# A minibinder against a DUF302 domain-containing protein

The target, a DUF302 domain-containing protein from Betaproteobacteria: MILASSISFAAKPLPSIDSSKAIYVVPVEPNVSYDDVITSLKVISEGLNFVNPANFPIGEHMKLRGQAPEGVLEVRSFCNLGLGAEIMLDHPEFVVFAPCRIGIYEQKGQLYLAIDRPTYDLKSIKNPTPRAQKAAQALENTLIQIIDKARKGDI

The starting binder, of 69 residues: SIEEARRALALRRIARANGGSLSPELRREAEAFLDEVERATARMSKQEAYAVFAREITGFRDENRSRNV

Modelled complex:
């Protein structure tokens, strides 16, 4: 009945991170709709003082070209400008990975959230400074927190 | 509105913590609780209000049990 020595009503465990891969993916829970995910992302981003400068409706553009995807396919960008600056002041070439992106896609009826991991992106930079390393980790941890909440339609 | 969206998410979280759905009685209690949180946060920044909502929601059932004393 109880899976551990403690009783937990906490969220289900996140998938483990494969440090060899840039893309980290979590499934959206079955009772959570696309609209629930979008609402959660909006509430959380405003609550954490993130900016959302752009959204990219990739699937709609593909549809207009006659190459419609199986379902939802889009990217929403989010910025923590302070953490980004701590990387880019030392390593301005990191700008090619900015702003951070949350992918939302549907495959075989299952909705997914995905991120490009900042700590993996940082591997492209030779001799990253300690503050850039710390900032990339903090940014990645926050992005994972955001998608963990959104996959549950949570606050 | 962001306030309406936040309330809807809070109810979902409370339902999740209570077996996935809210009885009519528990729903009324949850909504009264959220009315109080909304009043307490009405003059806060969006970030401050979010933090209060997130904190208070995790304690809803425990606070209700304490209030019955």
């Amino acid at each position: 009945m109880i899976l551990a020595s403690s009783i937990s009503f906490a969220a289900k465990p996140l998938p483990s991170i494969d440090s060899s891969k840039a893309i980290y993916v979590v499934p959206v829970e079955p009772n959570v709709s696309y609209d629930d995910v979008i609402t959660s992302l909006k509430v959380i981003s405003e609550g954490l003082n993130f900016v959302n400068p752009a959204n990219f409706p990739i699937g709609e553009h593909m549809k207009l070209r006659g190459q419609a995807p199986e379902g939802v396919l889009e990217v929403r960008s989010f910025c923590n400008l302070g953490l980004g600056a701590e990387i880019m002041l030392d390593h301005p070439e990191f700008v090619v990975f900015a702003p951070c992106r949350i992918g939302i896609y549907e495959q075989k009826g299952q909705l997914y959230l995905a991120i490009d991991r900042p700590t993996y992106d940082l591997k492209s930079i030779k001799n990253p400074t300690p503050r850039a390393q710390k900032a990339a980790q903090a940014l990645e941890n926050t992005l994972i927190q955001i998608i963990d909440k959104a996959r549950k339609g949570d606050i | 509105s962001i306030e309406e969206a936040r309330r809807a998410l809070a109810l979902r979280r409370i339902a999740r913590a209570n077996g996935g759905s809210l009885s009519p009685e528990l729903r009324r209690e949850a909504e009264a609780f959220l009315d109080e949180v909304e009043r307490a946060t009405a003059r806060m920044s969006k970030q401050e209000a979010y933090a209060v909502f997130a904190r208070e929601i995790t304690g809803f059932r425990d606070e209700n049990r304490s209030r019955n004393v």

The site comprised a helical stretch of the target from Asp36 to Leu48, its flanking loops, and the end of the chain, Lys152 to Ile155. The binder met this surface with its first and third helices. All structures and outcomes described here were computed, and none was measured. Each mutant was made from, and compared with, the best design so far, called the template.

## The two contact helices

Proline in place of the binder's Arg6 was predicted to reduce binding. The arginine, in the first helix, had rested against target Val43 and Ile155, and the mutant could not be placed reliably on the target. Proline lacks both arginine's reach and a backbone amide hydrogen, so lost packing and a disturbed helix were both plausible causes.

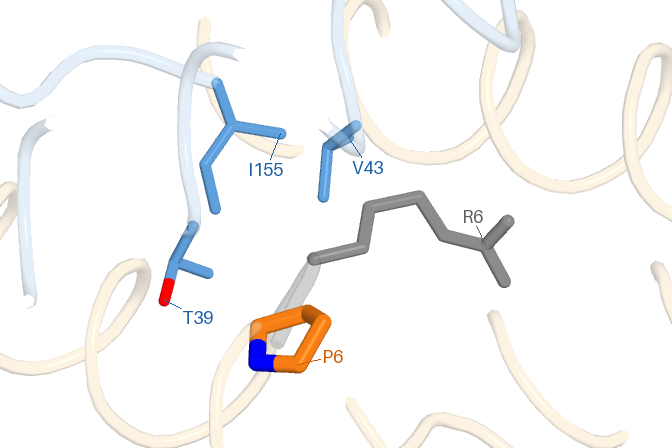
Proline (orange) in place of binder Arg6 (gray), with target Thr39, Val43 and Ile155 (blue). Here and below, any dashes link polar atoms that lie close in one sampled model; the text goes by what most predictions agree on, which may be fewer bonds.

The mutant with valine in place of Arg6 bound less tightly than the template in the prediction, and its position was again uncertain. Valine is nonpolar, but short and poorly suited to helices, and it may have been unable to span target Val43 and Ile155.

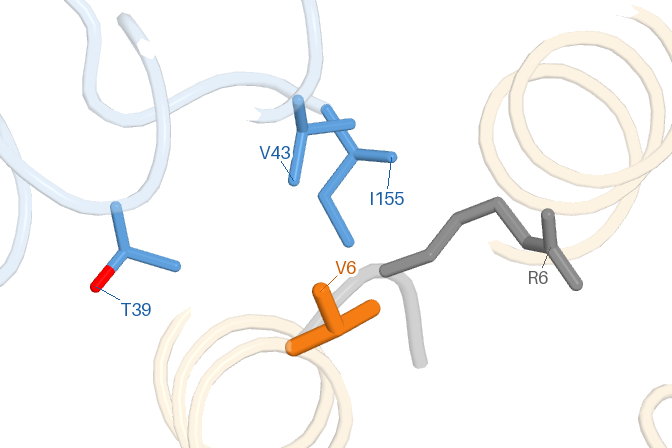
Valine in place of binder Arg6, with target Thr39, Val43 and Ile155.

Alanine in place of Gly59, in the binder's third helix, appeared neutral for computed binding. Neither residue made a lasting contact with the target. The binder shifted, exchanging some contacts of its Leu9 and Arg12 for new ones at Arg16, and the template was retained.

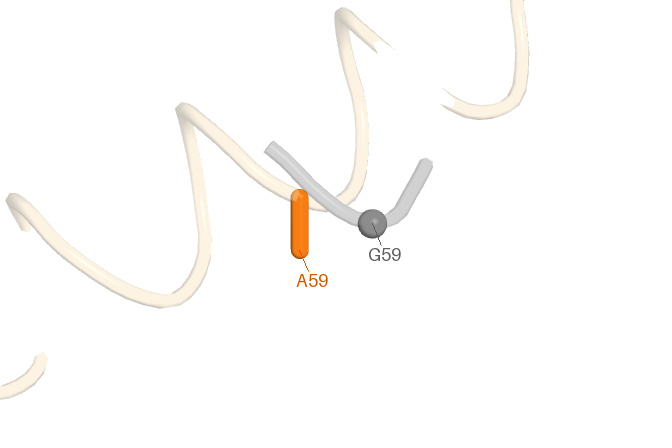
Alanine in place of binder Gly59, with no target residue near enough to be drawn.

With aspartate in place of Arg12, in the first helix, the binder was expected to bind less strongly. The arginine had formed a salt bridge with target Asp36, hydrogen-bonded to the Asn31 backbone and touched Gly153. No dependable arrangement emerged for the mutant, perhaps because a carboxylate near Asp36 turned attraction into repulsion.

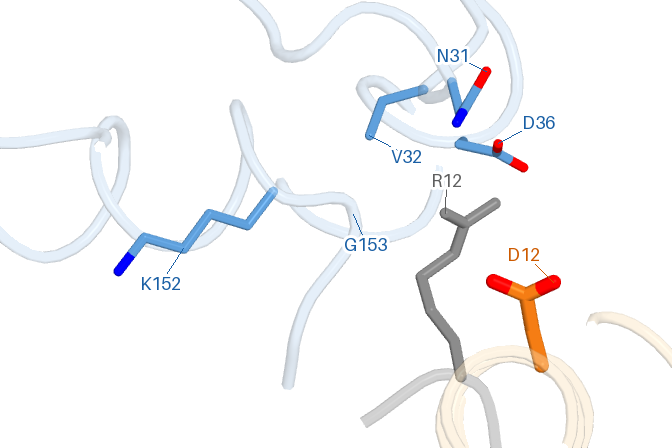
Aspartate in place of binder Arg12, with target Asn31, Asp36 and Gly153.

Methionine in place of Gln47, in the binder's third helix, left predicted binding essentially unchanged. It preserved the packing against target Asn49 but gave up a hydrogen bond to the Glu46 backbone. That bond seemed dispensable, although the binder also shifted and traded contacts elsewhere.

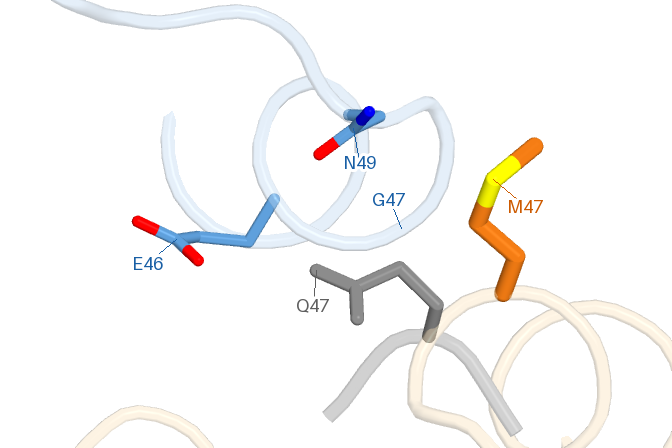
Methionine in place of binder Gln47, with target Glu46, Gly47 and Asn49.

The mutant with glutamate in place of Tyr50 was modelled as binding far less tightly than the template. From the third helix, the tyrosine had covered target Val43, Ile44, Gly47 and Ile155 and hydrogen-bonded to the Ile155 backbone. The mutant found no convincing seat, consistent with the cost of burying a charge against a nonpolar patch.

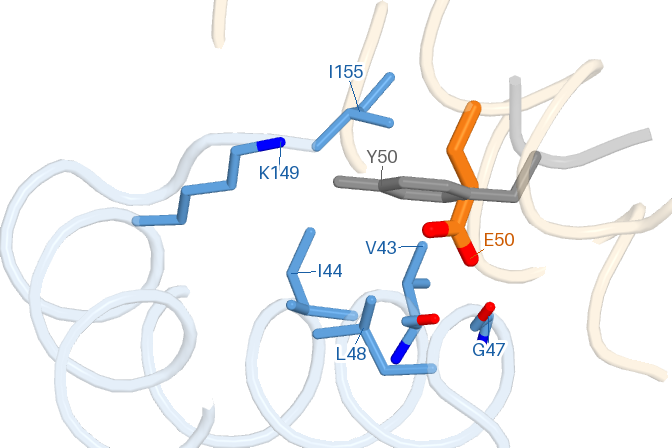
Glutamate in place of binder Tyr50, with target Val43, Ile44, Gly47 and Ile155.

## The target helix and its neighbouring loops

Leucine in place of Ala5, in the binder's first helix, appeared to boost computed binding. The alanine had only grazed target Thr39 and Val43, whereas leucine packed against Thr39. The binder also shifted: its Arg16 gained a salt bridge with target Asp36, a hydrogen bond to the Gly153 backbone and contact with Asn31, while its Leu9 and Arg12 lost some contacts. The same exchange had accompanied the neutral replacement of Gly59, so leucine's own packing was the likelier source of the gain. This mutant became the template.

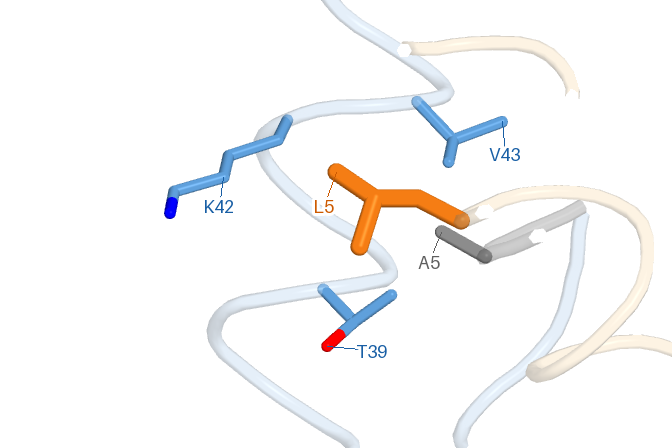
Leucine in place of binder Ala5, with target Thr39, Lys42 and Val43.

With tyrosine in place of Arg16, the binder probably bound less strongly, according to the prediction. In the new template, this first-helix arginine had paired with target Asp36, hydrogen-bonded to the backbones of Lys152 and Gly153, and lain against Asn31, Val32 and Gly153. Tyrosine hydrogen-bonded to Asp36 and the Asn31 backbone, but this apparently did not make up for the lost charge pair and links to the target's tail.

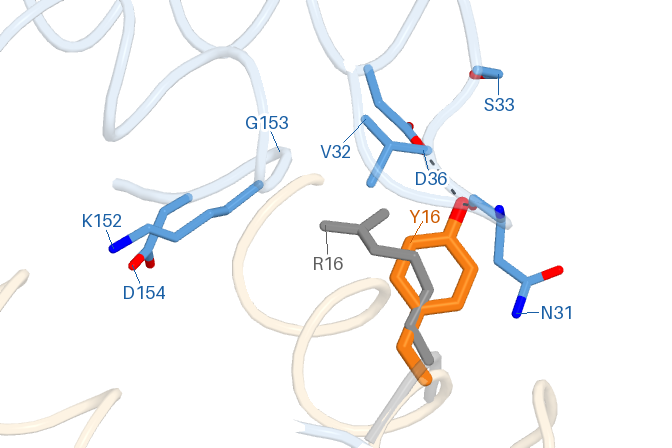
Tyrosine in place of binder Arg16, with target Asn31, Asp36, Lys152 and Gly153.

Leucine in place of the binder's Tyr50 reduced predicted binding. It still touched target Val43, Ile44, Gly47 and Leu48 but no longer reached Ile155, and binder Gln47 lost its contacts with target Glu46 and Asn49. Nonpolar character alone seemed insufficient, and the larger ring may have been needed to bridge the target's helix and tail.

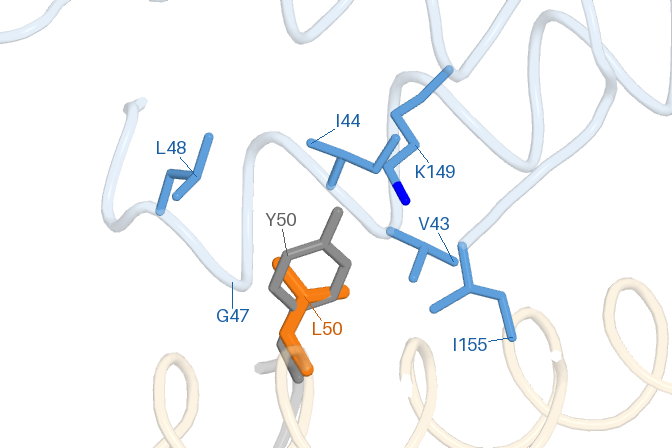
Leucine in place of binder Tyr50, with target Val43, Ile44, Gly47, Leu48 and Ile155.

The mutant with leucine in place of Arg6 was computed to bind far less tightly than the template. Arginine had spanned target Val43 and Ile155, and without it the complex was poorly defined. Since leucine suits helices well, helix disruption was unlikely to explain all the losses at this position. Arginine's length or charge offered a better account.

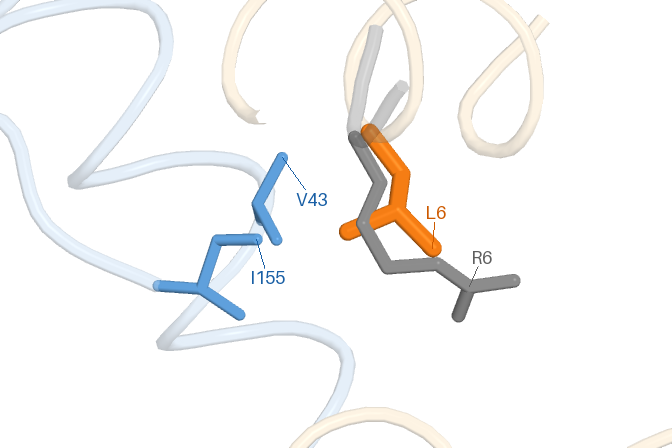
Leucine in place of binder Arg6, with target Val43 and Ile155.

## The target's C-terminal tail

Methionine in place of Arg13, in the binder's first helix, appeared to strengthen binding in the model. Arginine had formed a salt bridge with target Asp154, whereas methionine lay against both Asp154 and Ile155. The binder's third helix also engaged, with its Ile57 meeting target Ile155 and its Arg61 taking over the salt bridge to Asp154. The gain plausibly came from covering Ile155 more fully while the aspartate kept a partner. This mutant, carrying Leu5 and Met13, became the template.

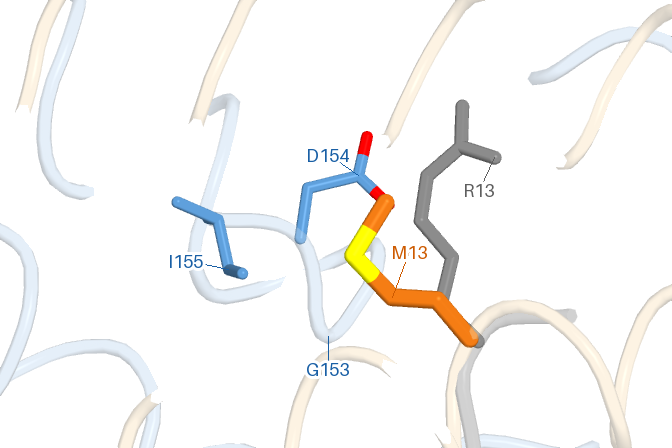
Methionine in place of binder Arg13, with target Gly153, Asp154 and Ile155.

With glycine in place of Met13, the binder was expected to bind less strongly. Glycine made no persistent contact where methionine had touched target Asp154 and Ile155. Binder Leu9 also left target Val43, although it and binder Arg6 gained other contacts. Both the missing side chain and glycine's tendency to loosen helices may have contributed.

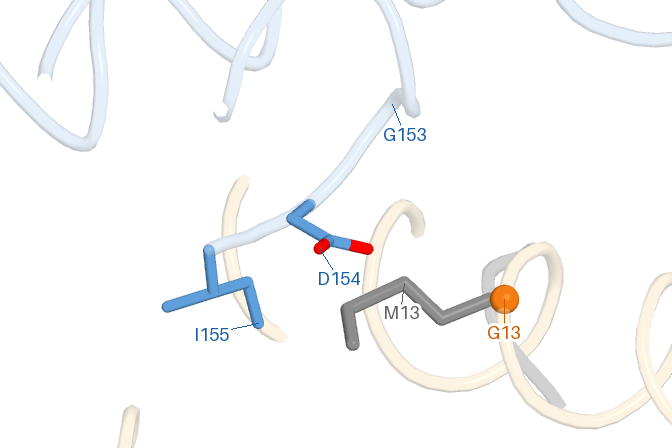
Glycine in place of binder Met13, with target Gly153, Asp154 and Ile155.

## Around target Glu46 and Asn49

Arginine in place of the binder's Gln47 made little difference to predicted binding. Glutamine had rested on target Asn49, while arginine merely brushed Gly47, Leu48 and Asn49, and binder Tyr50 lost contact with target Val43. Close packing at position 47 therefore seemed to contribute little.

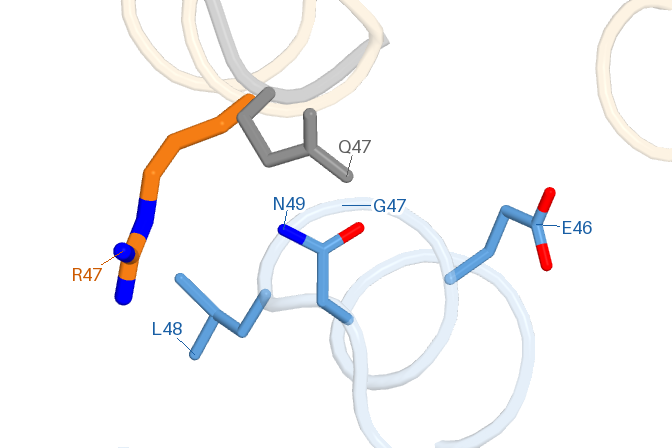
Arginine in place of binder Gln47, with target Gly47, Leu48 and Asn49.

The mutant with asparagine in place of Gln47 bound about as tightly as the template in the computation. The shorter amide exchanged packing for hydrogen bonds to target Asn49 and the Gly47 backbone. Such bonds compete with those to water, which may explain why they brought no clear gain.

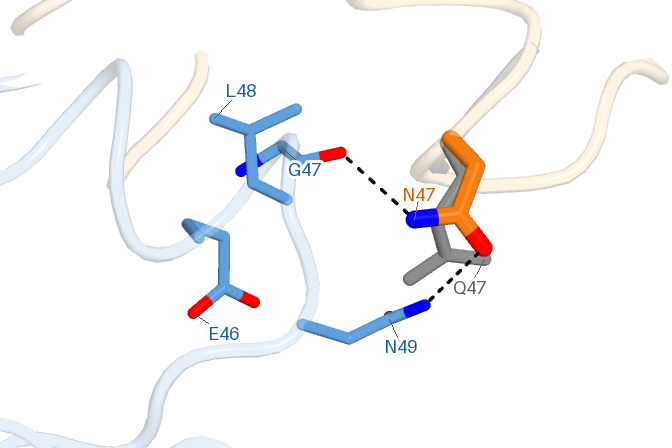
Asparagine in place of binder Gln47, with target Gly47 and Asn49.

Glutamate in place of Ile2, at the start of the binder's first helix, appeared neutral for modelled binding. Isoleucine had touched target Lys42, Val43 and Glu46, while glutamate touched only Glu46, bringing like charges together. Elsewhere, binder Arg6 gained target Ile155 and binder Tyr50 lost target Val43. The contacts did not readily explain this tolerance, and the template kept its isoleucine.

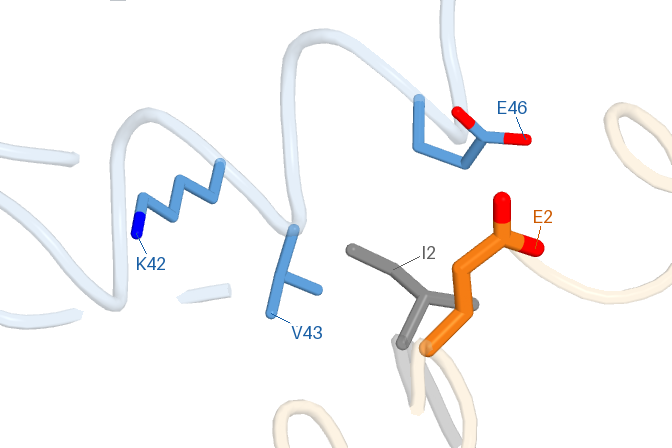
Glutamate in place of binder Ile2, with target Lys42, Val43 and Glu46.

## Around target Ile155 and Val43

With histidine in place of Ile57, in the third helix, the binder was predicted to bind less strongly. Both side chains met target Ile155, and binder Arg6 and Phe53 gained contact with it. However, binder Met13 lost target Ile155, binder Arg16 lost its packing against target Gly153, and binder Leu9 traded Val43 for Gly153. The more polar ring may have fitted this nonpolar cluster poorly.

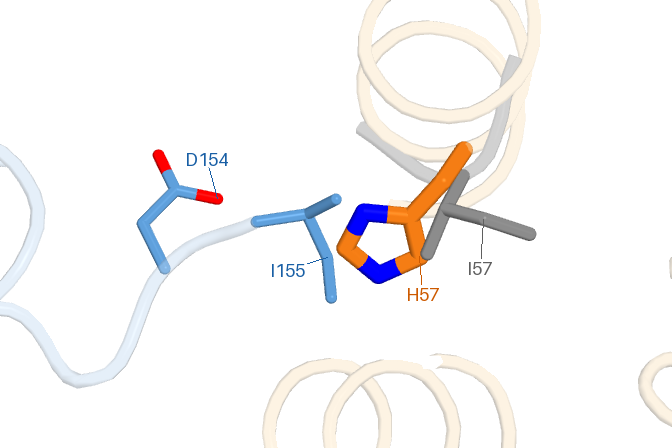
Histidine in place of binder Ile57, with target Asp154 and Ile155.

Leucine in place of Arg6, now on the template carrying Met13, lowered predicted binding. The penalty was less severe than on the earlier template, and leucine lay against target Val43 just as arginine did. The contacts left the loss unexplained, although it again suggested a preference for arginine's length or charge.

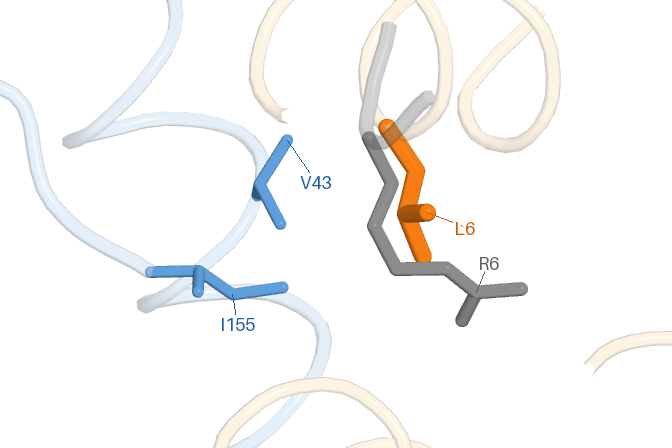
Leucine in place of binder Arg6, with target Val43 and Ile155.

## The interface as a whole

The best design carried leucine in place of Ala5 and methionine in place of Arg13. It was predicted to bind far better than the starting binder, and its interface was modelled with confidence.

Its sequence: SIEELRRALALRMIARANGGSLSPELRREAEAFLDEVERATARMSKQEAYAVFAREITGFRDENRSRNV

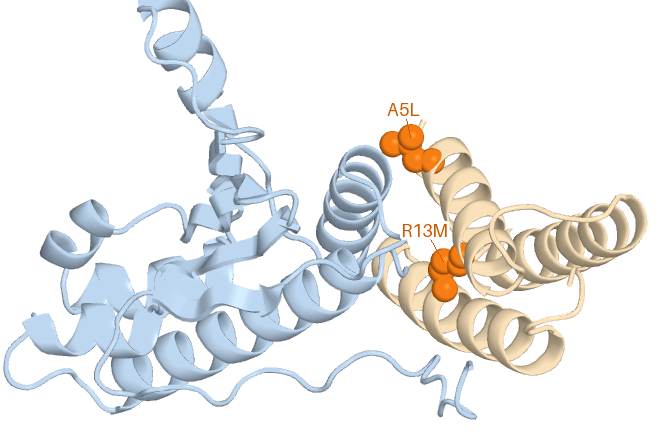
The whole final complex, with the target in pale blue, the binder in pale orange, and binder Leu5 and Met13 as orange spheres.

The predictions favored a binder that covered the nonpolar surface from target Val43 to Ile155. Tyrosine at binder position 50 spanned it, supported by Leu9, while Met13, Ala54 and Ile57 gathered around target Ile155. Leucine at binder position 5 extended the packing to target Thr39 and Lys42, and position 6 preferred arginine to every alternative tried.

Around this core, the predictions favored positive side chains facing the target's acids, notably binder Arg12 and Arg16 at Asp36. Binder Lys46 and Arg61 paired with target Glu46 and Asp154, respectively, although, like Leu9 and Ala54, they were never varied. Binder positions 2, 47 and 59 tolerated the replacements tried without benefit. The choices to avoid, as modelled, were an acid at position 12 or 50, leucine at 50, tyrosine at 16, glycine at 13, histidine at 57, and proline, valine or leucine at 6.